# Side-chain edits in a nanobody against a RelE/ParE family toxin

The target was a type II toxin-antitoxin system RelE/ParE family toxin.

Target sequence: MTPHEVYEVLYTESAARDRDRLDPTRRASFEKAIDILAHDPYTALSRPIGAGDQDREIRLTSQIVAEYMVSRGRLLLVVLRVFDDADILLPEG

Starting nanobody, numbered sequentially along the chain: QLQLVESGGGLVQAGGSMRLSCAASGSISGYLMGWHRQAPGKQRELVAAILDGSTYYDDSVKGRFTISRDNTKNTVYLQMNSLKVEDTAVYYCARWVKRGDVLPEYWGQGTQVTVSS

All structures and binding outcomes here were predicted by computer rather than measured.

Design 1. In the V102S variant, predicted recognition of the target was poorer than in the starting nanobody. The valine, in CDR3, had rested against E13 and A16 on a target helix, whereas serine only grazed the target's L10 and Y11. Its neighbours suffered too: binder D101 lost a backbone hydrogen bond to target Y11 and a salt bridge to target R19, and binder L103 lost its packing against Y11. A nonpolar side chain here may have helped seat the loop. The starting nanobody remained the working design.

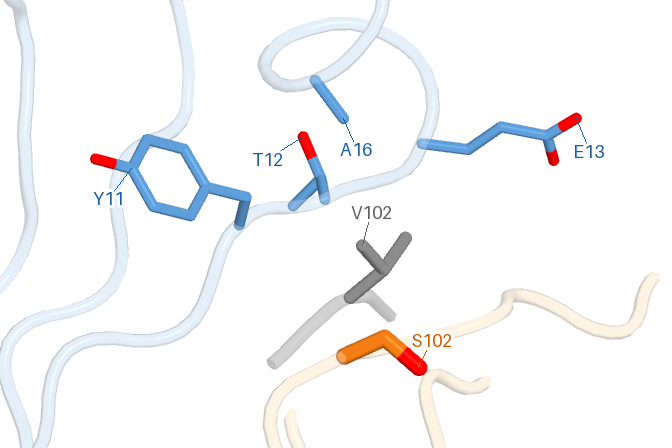
V102S beside target Y11, T12, E13 and A16, with the old side chain in gray, the new one in orange and target residues in blue. Here and below, any dashes link polar atoms that lie close in one sampled model; the text counts only contacts that most of the models share.

Design 2. According to the model, D101I likely diminished binding greatly, and it was dropped. The CDR3 aspartate had paired its negative charge with target R19 while its backbone bonded to target Y11. Isoleucine has no charge to offer, and its branched shape may have suited the loop poorly. The variant could not be placed reliably on the target, so its new contacts were unknown.

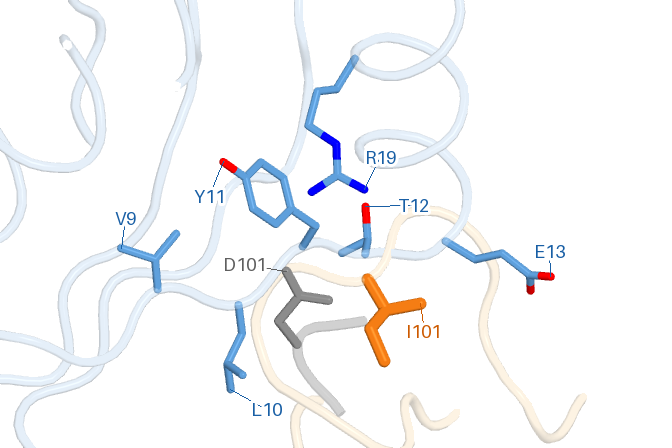
D101I laid onto the earlier design's pose, near target V9 through E13 and R19.

Design 3. Between the working design and the L51V variant, the better predicted binder was the working design, by a wide margin. This CDR2 leucine had leaned on S71 in a target strand. Valine is also hydrophobic but shorter, so it may have failed to reach, though there was no trustworthy model of the complex to confirm that.

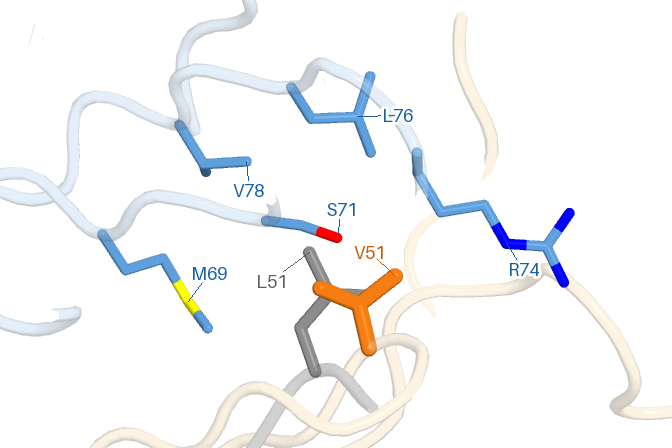
L51V with target M69, S71, R74, L76 and V78.

Design 4. With L103V, the nanobody was predicted to hold the target far less firmly, and the leucine stayed. It had nestled against target L10, Y11 and V78, while its backbone hydrogen-bonded to Y11 and E13. The valine variant found no convincing placement. A shorter side chain, branched next to the backbone, plausibly disturbed both roles of this CDR3 residue.

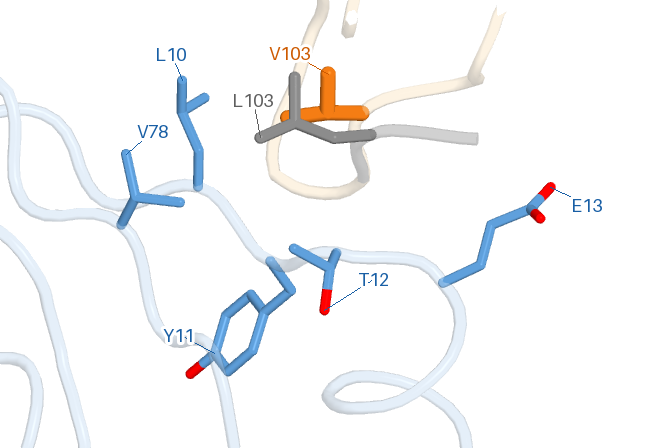
L103V among target L10 through E13 and V78.

Design 5. When L103K was made, binding was expected to be much poorer, so the working design was unchanged. Again the bound arrangement was uncertain. Lysine has the length that valine lacks, but would bring a charge toward the target's nonpolar L10 and V78. Together, the two edits suggested a need for both leucine's shape and its hydrophobicity.

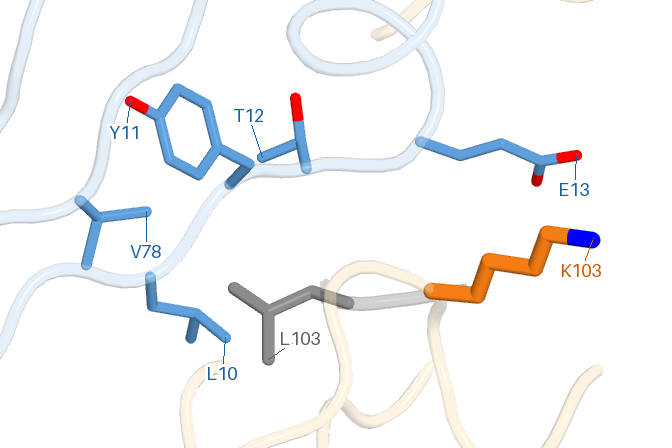
L103K among target L10 through E13 and V78.

Design 6. Grafting K98R onto the working design improved its predicted grip, and the edit was carried forward. Like lysine, the CDR3 arginine formed a salt bridge with target E8 and lay against target L10. Its broad, flat charged group may have served that pairing better. The contacts alone did not explain the gain, especially as binder D101 lost its bridge to target R19 and binder L103 drew away from target V78.

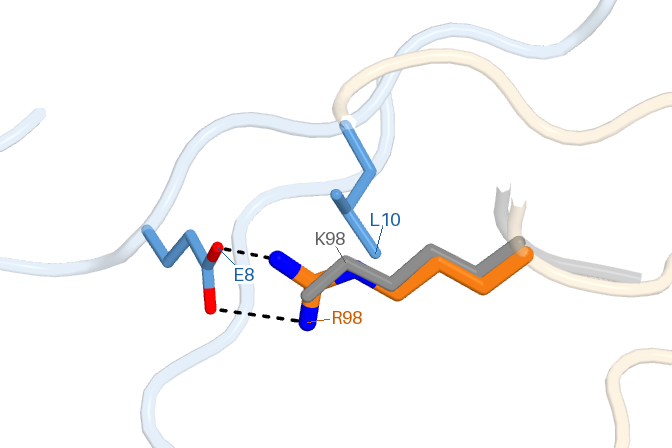
K98R next to target E8 and L10.

Design 7. In the S54G variant, modelled recognition was poorer than in the working design, and serine was retained. This CDR2 residue had sat against target Q54, while glycine merely brushed target M69. Binder L32, in CDR1, also lost its contact with M69, although binder D101 regained its bridge to target R19. Removing the side chain probably cost packing and may have made CDR2 too flexible.

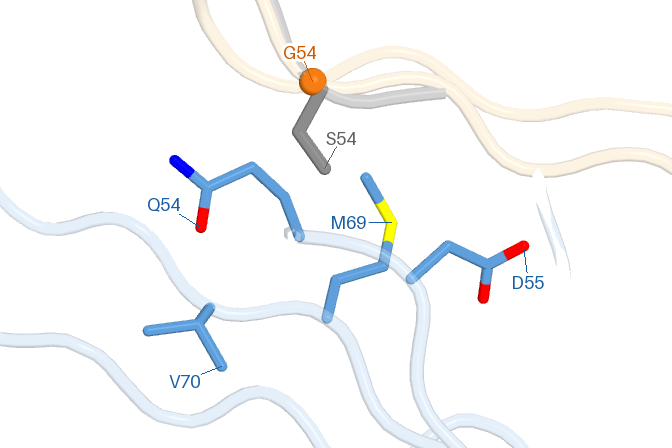
S54G with target Q54, D55, M69 and V70.

Design 8. The model indicated that R98S likely weakened binding severely, so arginine stayed. No dependable complex emerged, but a short, neutral serine could hardly replace the salt bridge to target E8 or the contact with target L10. The ranking of arginine, then lysine, then serine pointed to a need for reach and positive charge.

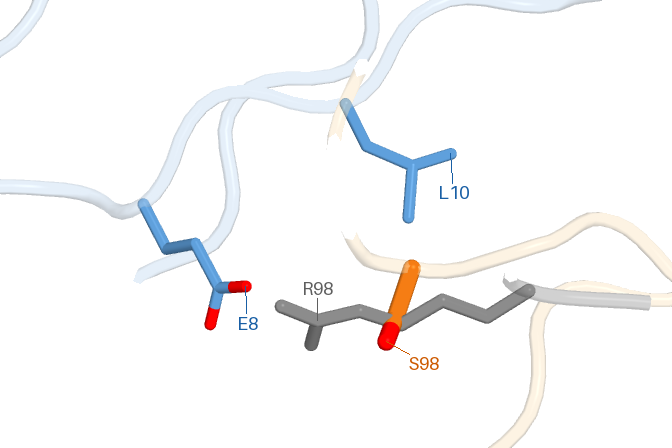
R98S next to target E8 and L10.

Design 9. Of the working design and the V102I variant, neither was clearly the better predicted binder, and valine was kept. Isoleucine maintained the contact with target E13 but not A16. Elsewhere, binder L103 returned to target V78, and binder E105 gained a hydrogen bond to the backbone of target S14. The site appeared to tolerate a slightly larger nonpolar residue without profiting from it.

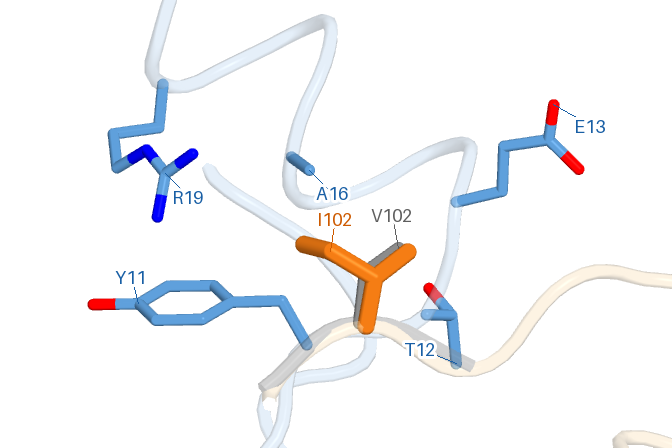
V102I beside target Y11, T12, E13, A16 and R19.

Design 10. With Y56H, the nanobody held the target more firmly in the prediction, and the working design became Y56H+K98R. The CDR2 tyrosine had contacted target D55, E67, M69 and L80, with a hydrogen bond to E67. Histidine gave up E67, kept the other contacts and hydrogen-bonded to target D55 instead. In CDR3, D101 recovered its bridge to target R19, and L103 its contact with target V78. A smaller polar ring may have fitted this partly acidic, partly hydrophobic patch better, letting both loops settle.

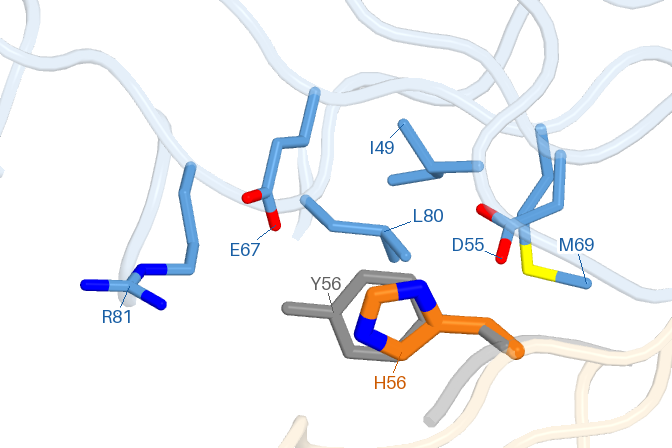
Y56H surrounded by target I49, D55, E67, M69, L80 and R81.

Design 11. When T55D was made, predicted binding was comparable, and the edit was not adopted. Whether threonine or aspartate, this CDR2 residue only skimmed the target's own D55 and M69. The backbone of binder G30 picked up a hydrogen bond to target R74, with no evident benefit. The edited position seemed too peripheral for the added charge to matter.

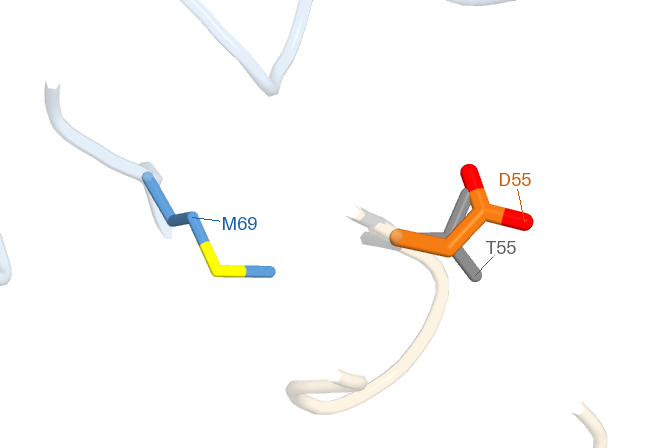
The binder's T55D edit near target M69.

Design 12. Grafting L103V onto the updated working design greatly loosened its predicted grip, and it was again discarded. Leucine had still been touching target L10, Y11 and V78 and making its backbone bonds, while the valine variant once more lacked a reliable binding geometry. The gains at binder positions 56 and 98 had not made this leucine dispensable.

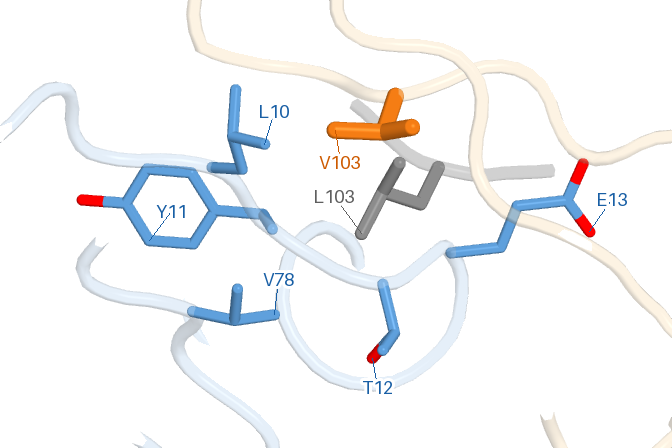
L103V with target L10, Y11, T12, E13 and V78.

Design 13. In the V102L variant, computed recognition was about equal to that of the working design, which stayed in place. Leucine traded valine's packing against target E13 and A16 for glancing contact with Y11 and A16. Binder D101 lost its bridge to target R19 and binder L103 its packing against target Y11, while binder P104 moved against target E13. Serine had caused similar losses and fared worse, so nonpolar character, or keeping the backbone bond from D101, may have made the difference.

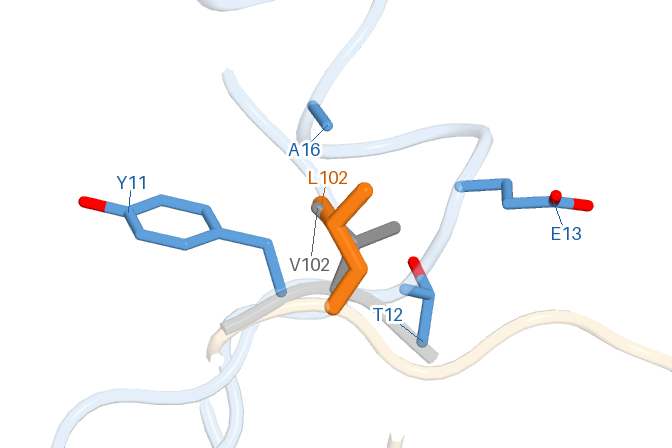
V102L beside target Y11, T12, E13 and A16.

Design 14. Going by the model, H56R likely diminished binding, and histidine remained. Arginine formed salt bridges with target D55 and E67 and still touched M69 and L80, while binder S29 gained a hydrogen bond to target R74. However, the new positive charge lay close to target R81. That repulsion, along with the cost of ordering a flexible side chain, may have outweighed the added bridges.

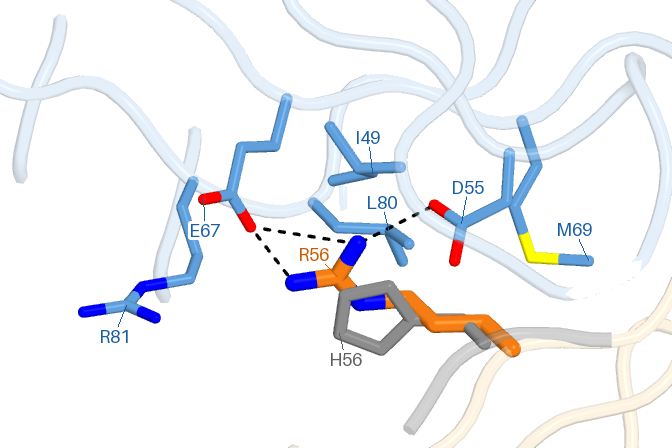
H56R surrounded by target I49, D55, E67, M69, L80 and R81.

Design 15. Between the working design and the H56T variant, the working design was by far the better predicted binder. The contacts did not explain this: threonine kept histidine's partners, target D55, M69 and L80, and added a hydrogen bond to target E67, while binder P104 gained contact with target E13. Perhaps a small branched side chain filled the patch less completely than a ring.

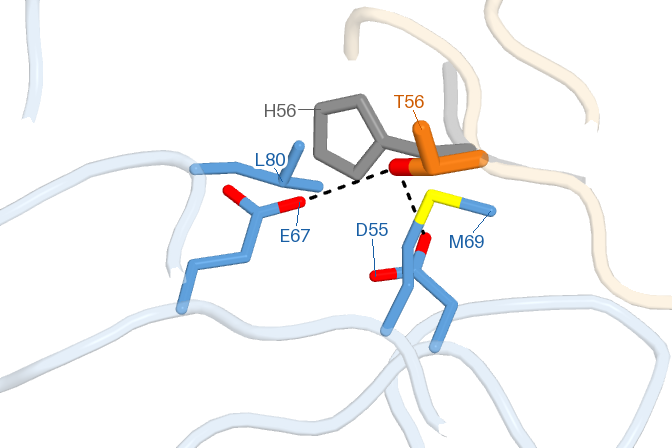
H56T with target D55, E67, M69 and L80.

Design 16. With W96Q, the nanobody was modelled as holding the target much less firmly, so tryptophan was kept. Its large ring, in CDR3, had pressed against target T12, which glutamine scarcely reached. Binder L103 also lost its backbone hydrogen bond to target E13, suggesting that the tryptophan braced the loop as well as touching the target.

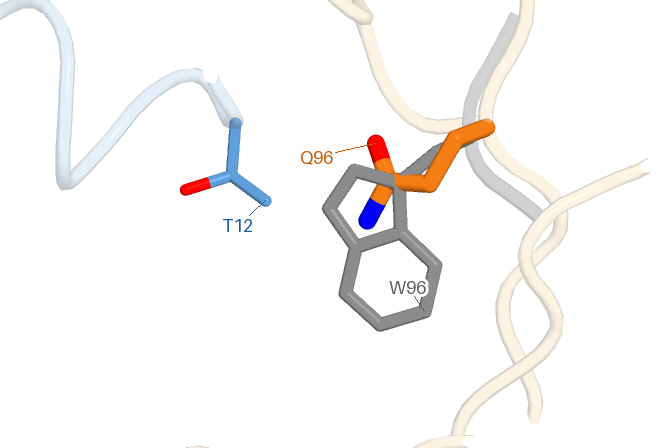
W96Q next to target T12.

Design 17. When D101W was made, binding was predicted to be far poorer, and the edit was set aside. Tryptophan preserved the backbone hydrogen bond to target Y11 but lost the salt bridge to target R19. That bridge had also vanished with K98R and V102L at no net cost, so it was probably only part of the story. As with isoleucine, a larger hydrophobic residue may have been ill suited to this polar spot.

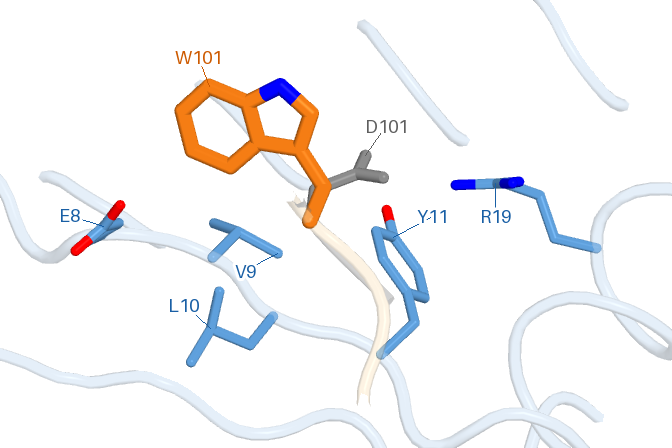
D101W near target E8 through Y11 and R19.

Design 18. Grafting P104A onto the working design improved its predicted grip, and the edit was kept. Proline and alanine both made only faint contact with target E13, so direct contacts offered no explanation. Removing proline's ring may have freed the CDR3 backbone to lie more comfortably against the target.

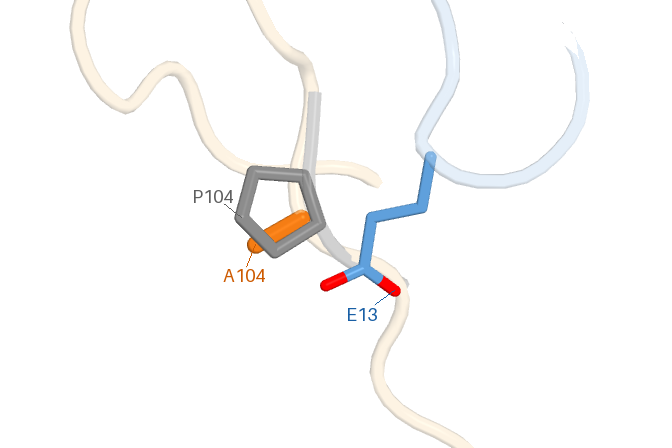
P104A next to target E13.

The best design overall was Y56H+K98R+P104A, which had a confidently modelled interface and was predicted to bind far better than the starting nanobody.

Final sequence: QLQLVESGGGLVQAGGSMRLSCAASGSISGYLMGWHRQAPGKQRELVAAILDGSTHYDDSVKGRFTISRDNTKNTVYLQMNSLKVEDTAVYYCARWVRRGDVLAEYWGQGTQVTVSS

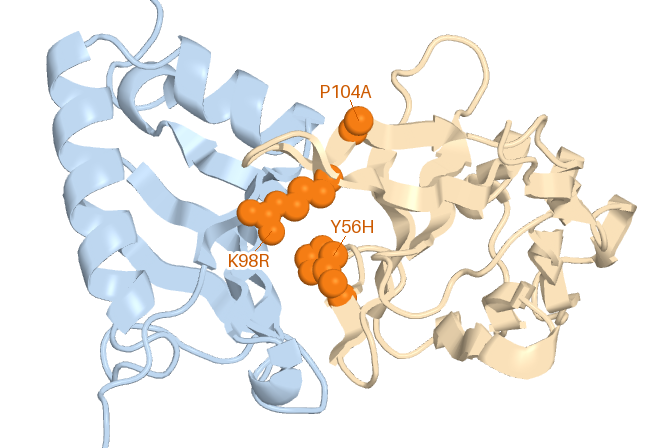
The final complex, with the target in pale blue, the binder in pale orange and the side chains changed by Y56H+K98R+P104A as orange spheres.

For this target, the predictions favored a CDR3 fastened by backbone hydrogen bonds to target Y11 and E13. The side chains carrying that loop were a leucine at 103 against target L10 and Y11, a tryptophan at 96 against target T12, an aspartate at 101 near target R19, and a long positive residue at 98, preferably arginine, facing target E8. Binder position 102 accepted valine, isoleucine or leucine, and 104 did better with alanine than proline.

In CDR2, the predictions favored leucine at 51 against target S71, serine at 54 beside target Q54, and histidine's compact polar ring at 56 over target D55, M69 and L80. Binder position 55 took threonine or aspartate about equally well. Binder L32, D52 and K62 also contacted the target, as did E105 in the final design, but none was varied.

The changes to avoid were trimming the binder's side chains at 51, 54, 96, 98 or 103, putting lysine at 103 or serine at 102, and making 101 hydrophobic. At 56, arginine and threonine both added polar contacts yet lowered predicted binding, so overall fit appeared to matter more than extra bonds.